# Designing a nanobody against enterobactin synthase component D

The target is enterobactin synthase component D from Gammaproteobacteria.

Target sequence: MLETLFPDEVVFCKAEGWMWETPTLPEEEAFVEKAVSKRQREFRAGRHSSHQALHELLDTPLHSNGPIIVGDSRQPCWPEGVVGSISHSGDHCSAVVAHSRDMLSIGHDVEKNKAIAQNTYSIICTRNELNFININASAGIPLATIIFSAKESIHKTYSPINKHMLDFLDAEIELDITNKTFKAKILKPEPNPRYNIRVLNGKFAVDDGYIYTAICLRASDVF

Starting nanobody, numbered sequentially along the chain: QVQLVESGGGLVQAGGTLKLSCAASGSIVGLYLAAWYRQAPGKQRELVASIDDDDDTDYADSVKGRFTISKDNAENTLYLRMNSLKPEDTAVYYCKADLSLFSIYYDYWGQGTQVTVSS

The predicted pose of the binder on its target:
């Protein structure tokens, strides 16, 4: 399901059961040494799946690309020449990576297939998005959660390349429920951006357990 | 930026009760993983209790049955109710929140609140 959202240039790895329980590289484990068990397991799953994806992408021995540390903006620090994303929710964890020569940026997000709390709608959704949700209430999928997940993917895609953190209301999502795509309009972009991005296009998928969103941004998509 | 502010600490006699609060401010959809830690003088900081987005809780053995962690997602506030306090519970108590709102691990800590339990 989720892997079908990515082009062939992207390597996708879903975490296997052992990846949640087995300690990762010592330099990585240091970041979660005192964390609660749930956070330790999620982190391990993310790092193991990332190392597997790097092994496949770079055709290098497993773990030979060094530790994936946590950066100053709390992002995973990929090896030079690599872009990627890590996401986890519930029992799902996945990593995606690509060569930076093939992809300018990647963002993806996994959420449980259930409605988000209604008291969060005003934080997350624009007025137009709320109207869309109401009009399409019979769609049988949690539209607000899909919009939330799309905005998570926007953040992961936009922030690394423009060094700017968008808030939820700084972007507006237009969903195509039939084609399972979305268009994101950046309402409040970085004032002096490295890349002039006003629109991002993505895909979504829904299964019984989860909602998935993904944005794969190529340099050719930005002029 | 998110800020975490603890309150409710103080001096209490053994056997007493305290309720700690940790209010989170900023543009927050909710608390994903939240926890209380404590650090006694000369000791390392240790996990006391945690609560996740499914309201599943976990407790250190030394406080199980006496302490209760809870949260109020509407107010973005984390609580620790401490009953049957012992002198060994004397420590600075820190709240920690993990906000995975942007699918990024955020490691926010409060400044701490002193709890002193007299015998």
């Amino acid at each position: 399901m989720l892997e079908t959202l990515f082009p062939d240039e992207v390597v996708f790895c879903k975490a296997e059961g052992w990846m949640w329980e087995t300690p990762t590289l010592p330099e990585e484990e240091a970041f979660v040494e005192k964390a609660v068990s749930k956070r330790q397991r999620e982190f391990r799953a993310g790092r193991h799946s990332s190392h597997q994806a790097l092994h496949e992408l770079l055709d290098t021995p497993l773990h030979s690309n060094g530790p994936i540390i946590v950066g100053d903006s709390r992002q995973p620090c990929w090896p030079e020449g690599v872009v990627g994303s890590i996401s986890h929710s519930g029992d799902h964890c996945s990593a995606v990576v690509a060569h930076s020569r093939d992809m300018l940026s990647i963002g993806h997000d996994v959420e449980k297939n259930k409605a988000i709390a209604q008291n969060t709608y005003s934080i997350i959704c624009t007025r137009n998005e709320l109207n869309f949700i109401n009009i399409n209430a019979s769609a049988g999928i949690p539209l607000a959660t899909i919009i939330f997940s799309a905005k998570e993917s926007i953040h992961k895609t936009y922030s690394p390349i423009n060094k700017h953190m968008l808030d939820f209301l700084d972007a507006e999502i237009e969903l195509d429920i039939t084609n399972k795509t979305f268009k994101a309009k950046i309402l409040k972009p970085e004032p002096n951006p490295r890349y002039n991005i006003r629109v991002l296009n993505g895909k979504f998928a829904v299964d019984d357990g989860y909602i998935y969103t993904a944005i794969c941004l190529r340099a050719s998509d930005v002029f | 930026q998110v800020q975490l502010v603890e309150s409710g600490g103080g001096l209490v006699q053994a056997g007493g009760t305290l309720k700690l609060s940790c209010a989170a401010s900023g543009s927050i959809v909710g608390l994903y993983l939240a926890a209380w830690y404590r650090q006694a003088p000369g000791k390392q900081r240790e996990l006391v209790a945690s609560i996740d987005d499914d309201d599943d809780t976990d407790y250190a053995d030394s406080v199980k049955g006496r302490f209760t962690i809870s949260k109020d997602n509407a107010e973005n506030t984390l609580y620790l109710r401490m009953n049957s306090l012992k002198p060994e519970d004397t420590a600075v108590y820190y709240c920690k929140a993990d906000l995975s709102l942007f699918s990024i691990y955020y490691d926010y800590w409060g400044q701490g609140t002193q709890v002193t339990v007299s015998s």

Every structure and effect on binding below is a prediction model's best guess, and none has been measured.

## Trial 1

The starting design is the first template, the running best against which mutations are compared. Its I104, in CDR3, rests against target R74 and H155. In the model, does I104V tighten or loosen the complex?

Neither; the modelled complex is about as tight, and the template stays. Valine, one carbon shorter, keeps R74 but loses H155, suggesting that this contact adds little.

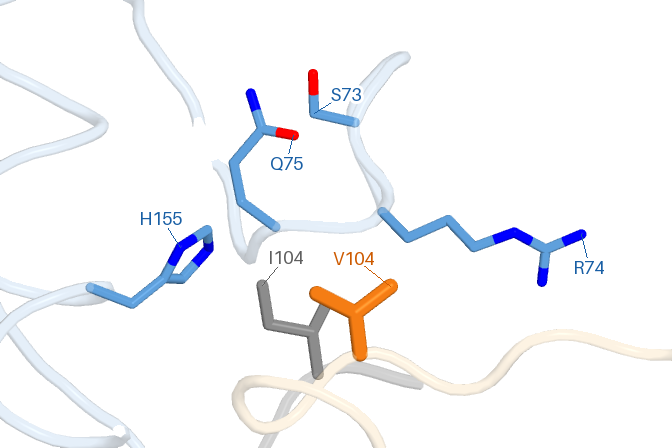
I104V near target S73, R74, Q75 and H155, with the old side chain gray, the new one orange and target residues blue. Dashes in these pictures mark polar contacts in a single prediction; the description keeps to bonds found in a majority of the models.

## Trial 2

Binder Y105, in CDR3, lies against target R39. Does Y105F sacrifice predicted binding strength?

No, predicted strength is roughly preserved, and the template is unchanged. Phenylalanine keeps R39, touches target H88 and makes a backbone hydrogen bond to target R74. The hydroxyl seems dispensable here.

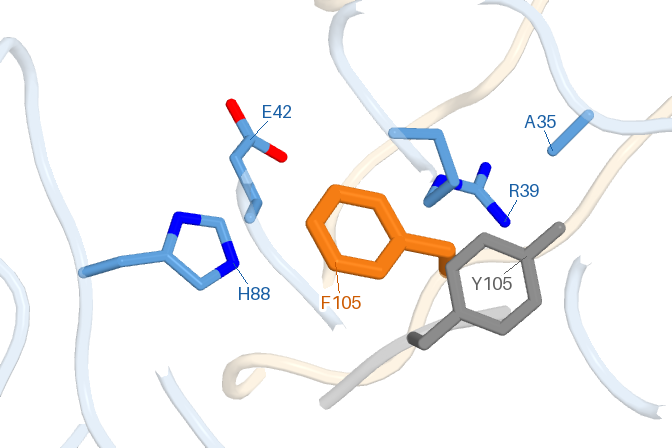
Y105F beside target A35, R39, E42 and H88.

## Trial 3

Binder V29, in CDR1, touches target T120, I124 and F168. Binder S103, in CDR3, hydrogen-bonds to target D109, E152 and K156. How does predicted affinity change with V29T and S103P together?

It holds about steady, so neither is adopted. Threonine, shaped like valine, keeps the same partners. Proline gives up serine's hydrogen bonds and leans on target H155 and M165, while binder F102 loses its backbone bond to target E152. Those bonds may be worth little, though the two mutations could offset each other.

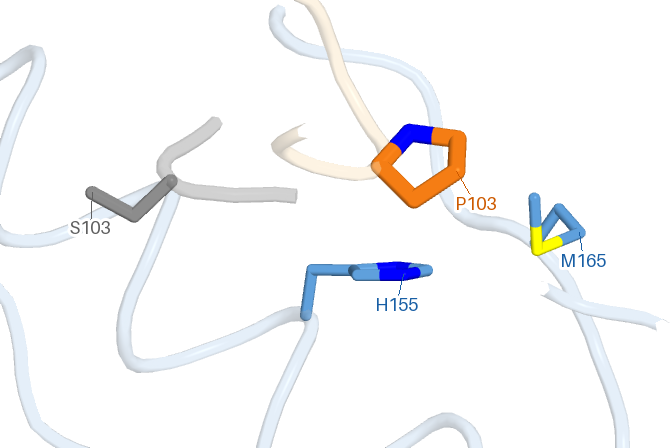
S103P near target H155 and M165, with the old binder laid onto the new pose.

## Trial 4

Binder Y108, in CDR3, has no consistent contact with the target. Would the binder be expected to bind better or worse after Y108Q?

Neither, it should be similar, and tyrosine stays. Glutamine also finds no lasting partner, which probably explains the indifference.

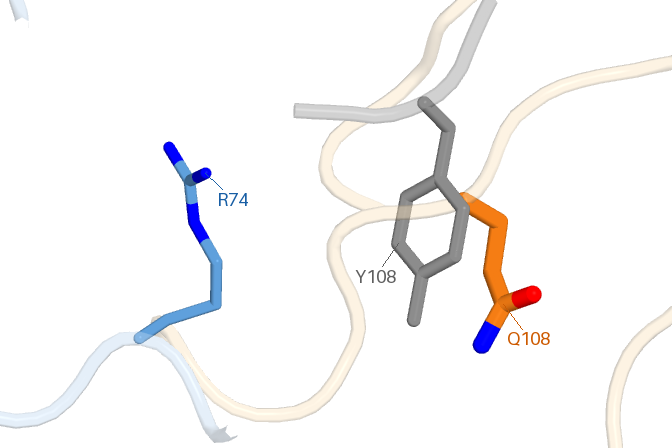
Y108Q with target R74.

## Trial 5

Binder L33, in CDR1, sits against target V36, K38 and R39. Does L33K tighten or loosen the modelled complex?

It loosens the modelled complex greatly and is discarded. The model can no longer place the binder with confidence, so no new contacts can be read. Lysine plausibly brings an unwelcome positive charge beside K38 and R39, where leucine offered a nonpolar surface.

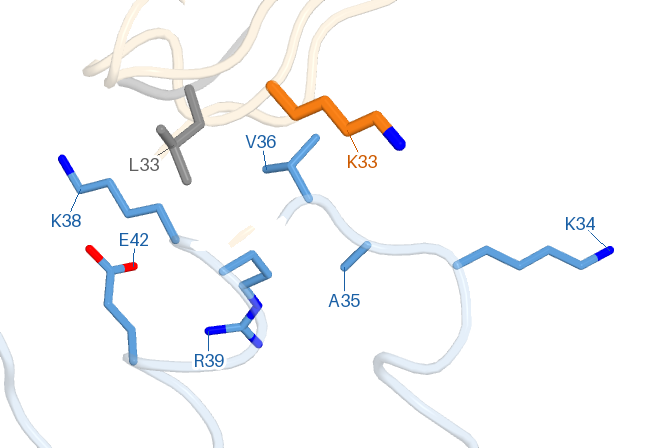
L33K among target K34, A35, V36, K38, R39 and E42.

## Trial 6

In CDR3, binder S100 only grazes target E152, and Y108 has no regular partner. Do S100L and Y108I together sacrifice predicted strength?

No, predicted strength improves, and this design becomes the template. L100 packs against H88, on a target strand, while I108 stays unengaged. Binder V29 gains target I123 and binder Y32 gains target K38. Meanwhile binder L33, Y37 and S50 lose contacts with target R39, K34 and V36, respectively. Leucine's added packing is a plausible cause, but neither mutation is tested alone.

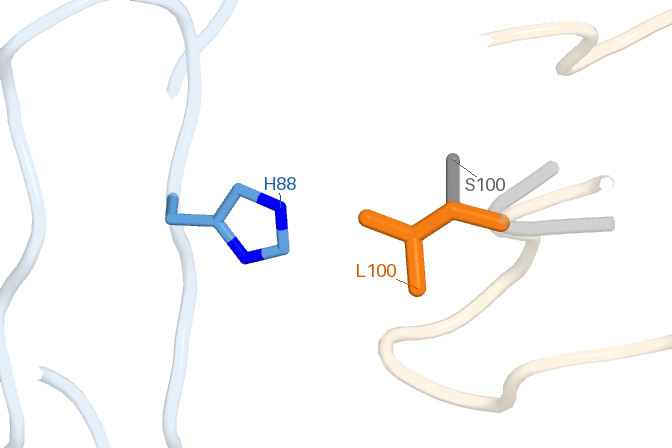
S100L beside target H88.

## Trial 7

Binder S27, in CDR1, touches target N119 and hydrogen-bonds to its backbone. What happens to predicted affinity with S27F?

Predicted affinity falls sharply, and serine is kept. Phenylalanine cannot donate that bond and finds no stable contact. Binder V29 loses target T120, I123 and I124, while binder I28 takes up T120 and I124 and binder L31 reaches target F148. The small polar residue apparently helps hold CDR1 in register.

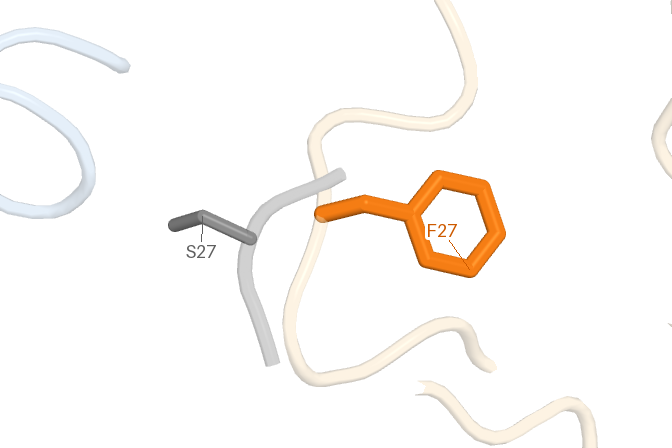
S27F, with the old binder laid onto the new pose and no target residue close enough to draw.

## Trial 8

Binder Y32, in CDR1, now rests on target K38. Binder Y105 touches target R39 and H88, with a backbone bond to R74. Should the binder bind better or worse after Y32L and Y105H?

Worse, the model predicts, so the template stands. L32 has no persistent contact. H105 keeps R39 and R74 and adds a hydrogen bond to R39, but leaves H88. Binder L100 also loses H88 and binder V29 loses target I123, although binder S50 regains target V36. Thinner packing may be responsible, and either mutation could contribute.

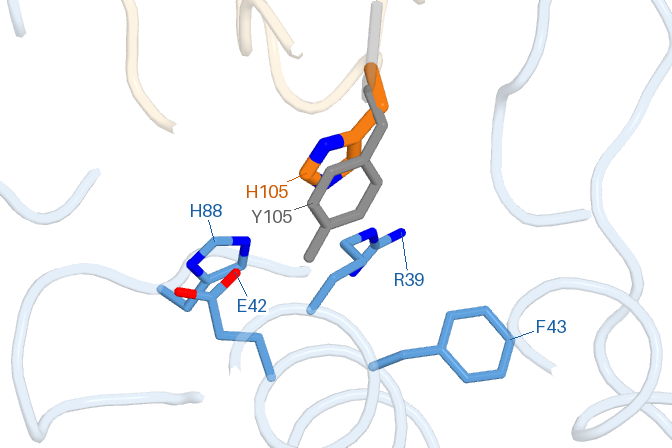
Y105H near target R39, E42, F43 and H88.

## Trial 9

Binder F102, in CDR3, packs against target E152, H155 and F168, and its backbone hydrogen-bonds to E152. In the model, does F102L tighten or loosen the complex?

It loosens the modelled complex and is dropped. Leucine keeps H155 and F168 and adds target D167, but leaves E152, and its backbone bond moves to H155. Among other shifts, binder Y32 replaces L100 at target H88. The broad aromatic ring probably seats CDR3 better than a branched chain does.

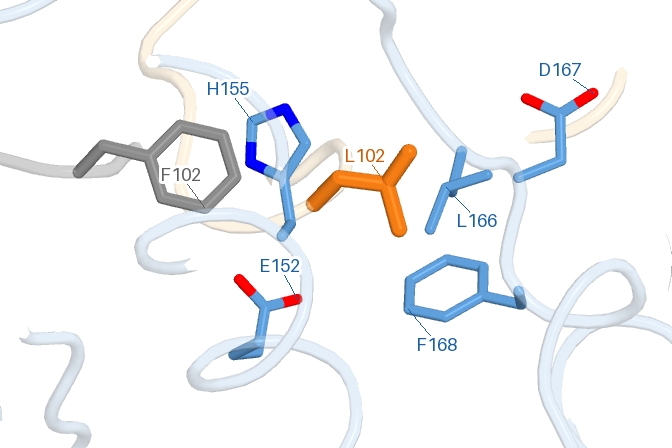
F102L near target E152, H155, L166, D167 and F168, with the old binder laid onto the new pose.

## Trial 10

Binder V29 nestles among target T120, I123, I124, F148 and F168, and binder L33 touches target V36. Do V29F and L33G together sacrifice predicted strength?

Yes, predicted strength is sacrificed, and the template is retained. Neither new residue holds a contact, and binder D53, in CDR2, loses its salt bridge to target K112. Phenylalanine may be too large for this mostly hydrophobic patch, and glycine has no side chain to offer V36, but their effects cannot be separated.

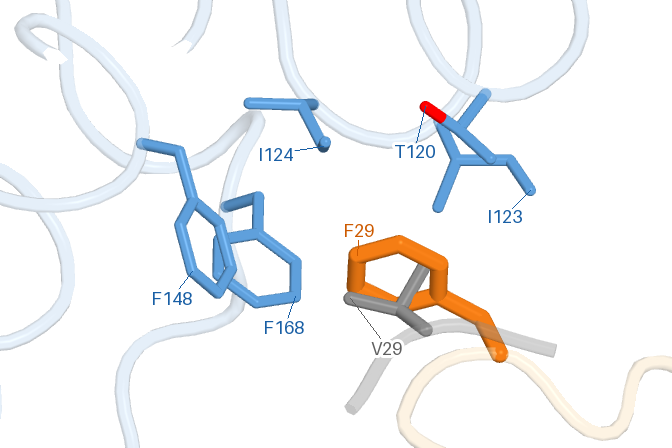
V29F near target T120, I123, I124, F148 and F168.

## Trial 11

Binder Y32 lies against K38, on a target helix. How does predicted affinity respond to Y32W?

Predicted affinity falls, and tyrosine remains. Tryptophan makes no dependable contact, although binder L33 picks up target K38 and R39 and binder D54 forms a salt bridge with K38. The larger ring may fit poorly along this charged helix.

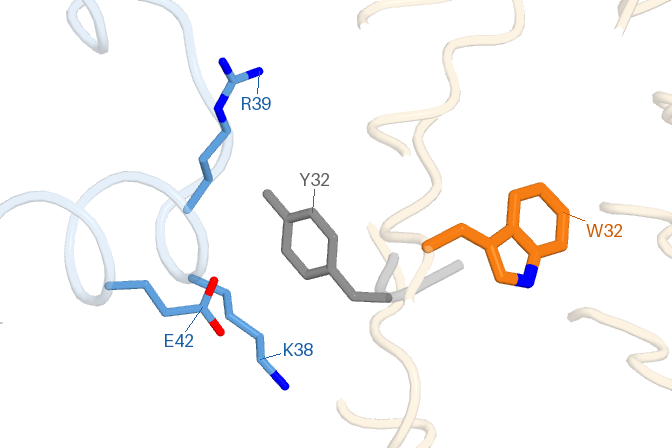
Y32W beside target K38, R39 and E42.

## Trial 12

Y32K changes the same CDR1 tyrosine that rests on target K38. Would predicted binding be better or worse?

Neither, it should be similar, and the template does not change. Lysine only brushes target K38 and S89, while binder S27 gains a hydrogen bond to target N119. The contacts do not readily explain this tolerance. Perhaps a long side chain with a polar tip, as in tyrosine and lysine, suits these charged surroundings.

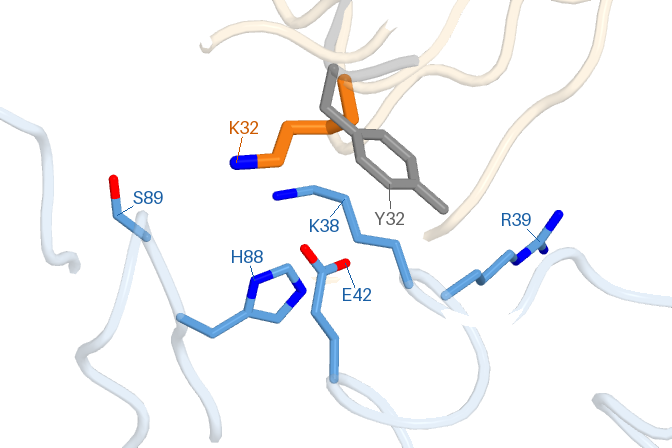
Y32K among target K38, R39, E42, H88 and S89.

## Trial 13

In CDR1, binder Y32 touches target K38 and binder L33 touches target V36. Do Y32F and L33P together tighten or loosen the modelled complex?

They loosen it greatly in the model, and both are set aside. F32 has no lasting partner, while P33 touches V36 and K38. Binder S50 regains V36, but binder V29 loses target T120. Proline may distort the loop, or the missing hydroxyl may matter; this trial cannot tell which.

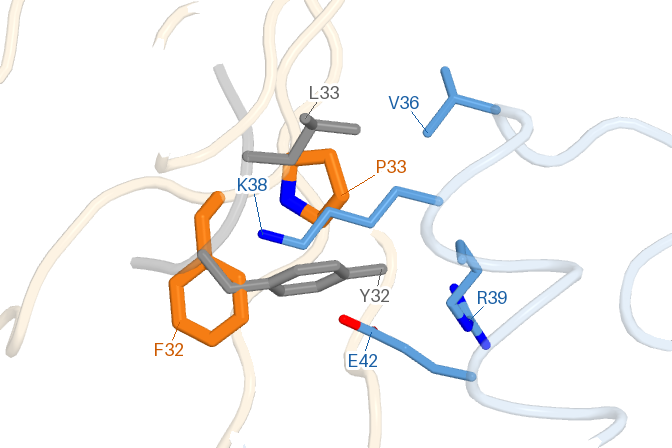
L33P and Y32F near target V36, K38, R39 and E42.

## Trial 14

Binder S103, in CDR3, now hydrogen-bonds to target K156 and the backbone of target I86. Does S103G sacrifice predicted strength?

No, predicted strength improves, and this design becomes the template. Glycine merely skims target E152 and K156, but binder S27 gains a hydrogen bond to target N119, and binder Y32 gains one to the backbone of target R39. As the proline in trial 3 suggested, serine's bonds seem expendable. Removing the side chain may let the binder settle more comfortably.

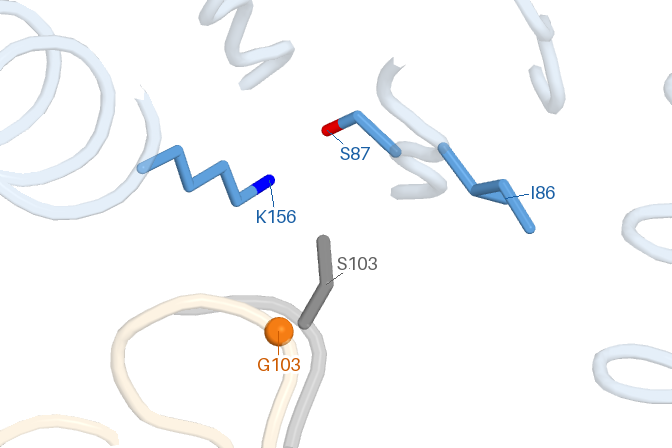
S103G near target I86, S87 and K156.

## What the predictions favor

The best design carries S100L, S103G and Y108I. It is predicted to bind far better than the starting nanobody, with moderate confidence in the modelled interface.

Final sequence: QVQLVESGGGLVQAGGTLKLSCAASGSIVGLYLAAWYRQAPGKQRELVASIDDDDDTDYADSVKGRFTISKDNAENTLYLRMNSLKPEDTAVYYCKADLLLFGIYYDIWGQGTQVTVSS

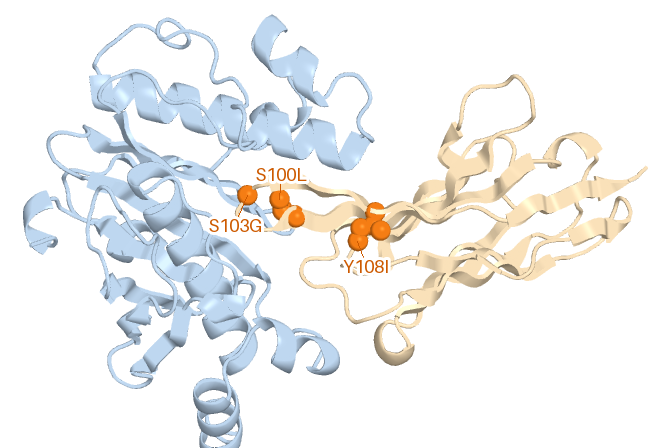
The whole final complex, with the target pale blue, the binder pale orange and side chains that differ from the start as orange spheres.

In CDR1, the predictions favor a small hydrogen-bonding residue at 27 for target N119, a valine-sized one at 29 for the patch around target I123, I124 and F168, and leucine at 33 for target V36. Position 32 suits tyrosine, which finally packs on target K38 and hydrogen-bonds to R39 and E42, though lysine is tolerated. In CDR2, binder D52, D53 and D54 form salt bridges with target K38 and K112, but their importance is untested.

In CDR3, the model favors phenylalanine at 102 against target E152, H155 and F168, glycine at 103, and tyrosine or phenylalanine at 105 against target R39. Binder L101 also covers target F168, and either isoleucine or valine at 104 reaches target R74. L100 and I108 help as a pair, although neither has a steady contact in the final model.

The predictions argue against phenylalanine at binder position 27, tryptophan at 32, lysine at 33 and leucine at 102. They also disfavor the pairs Y32L with Y105H, V29F with L33G, and Y32F with L33P, without showing which member carries the cost.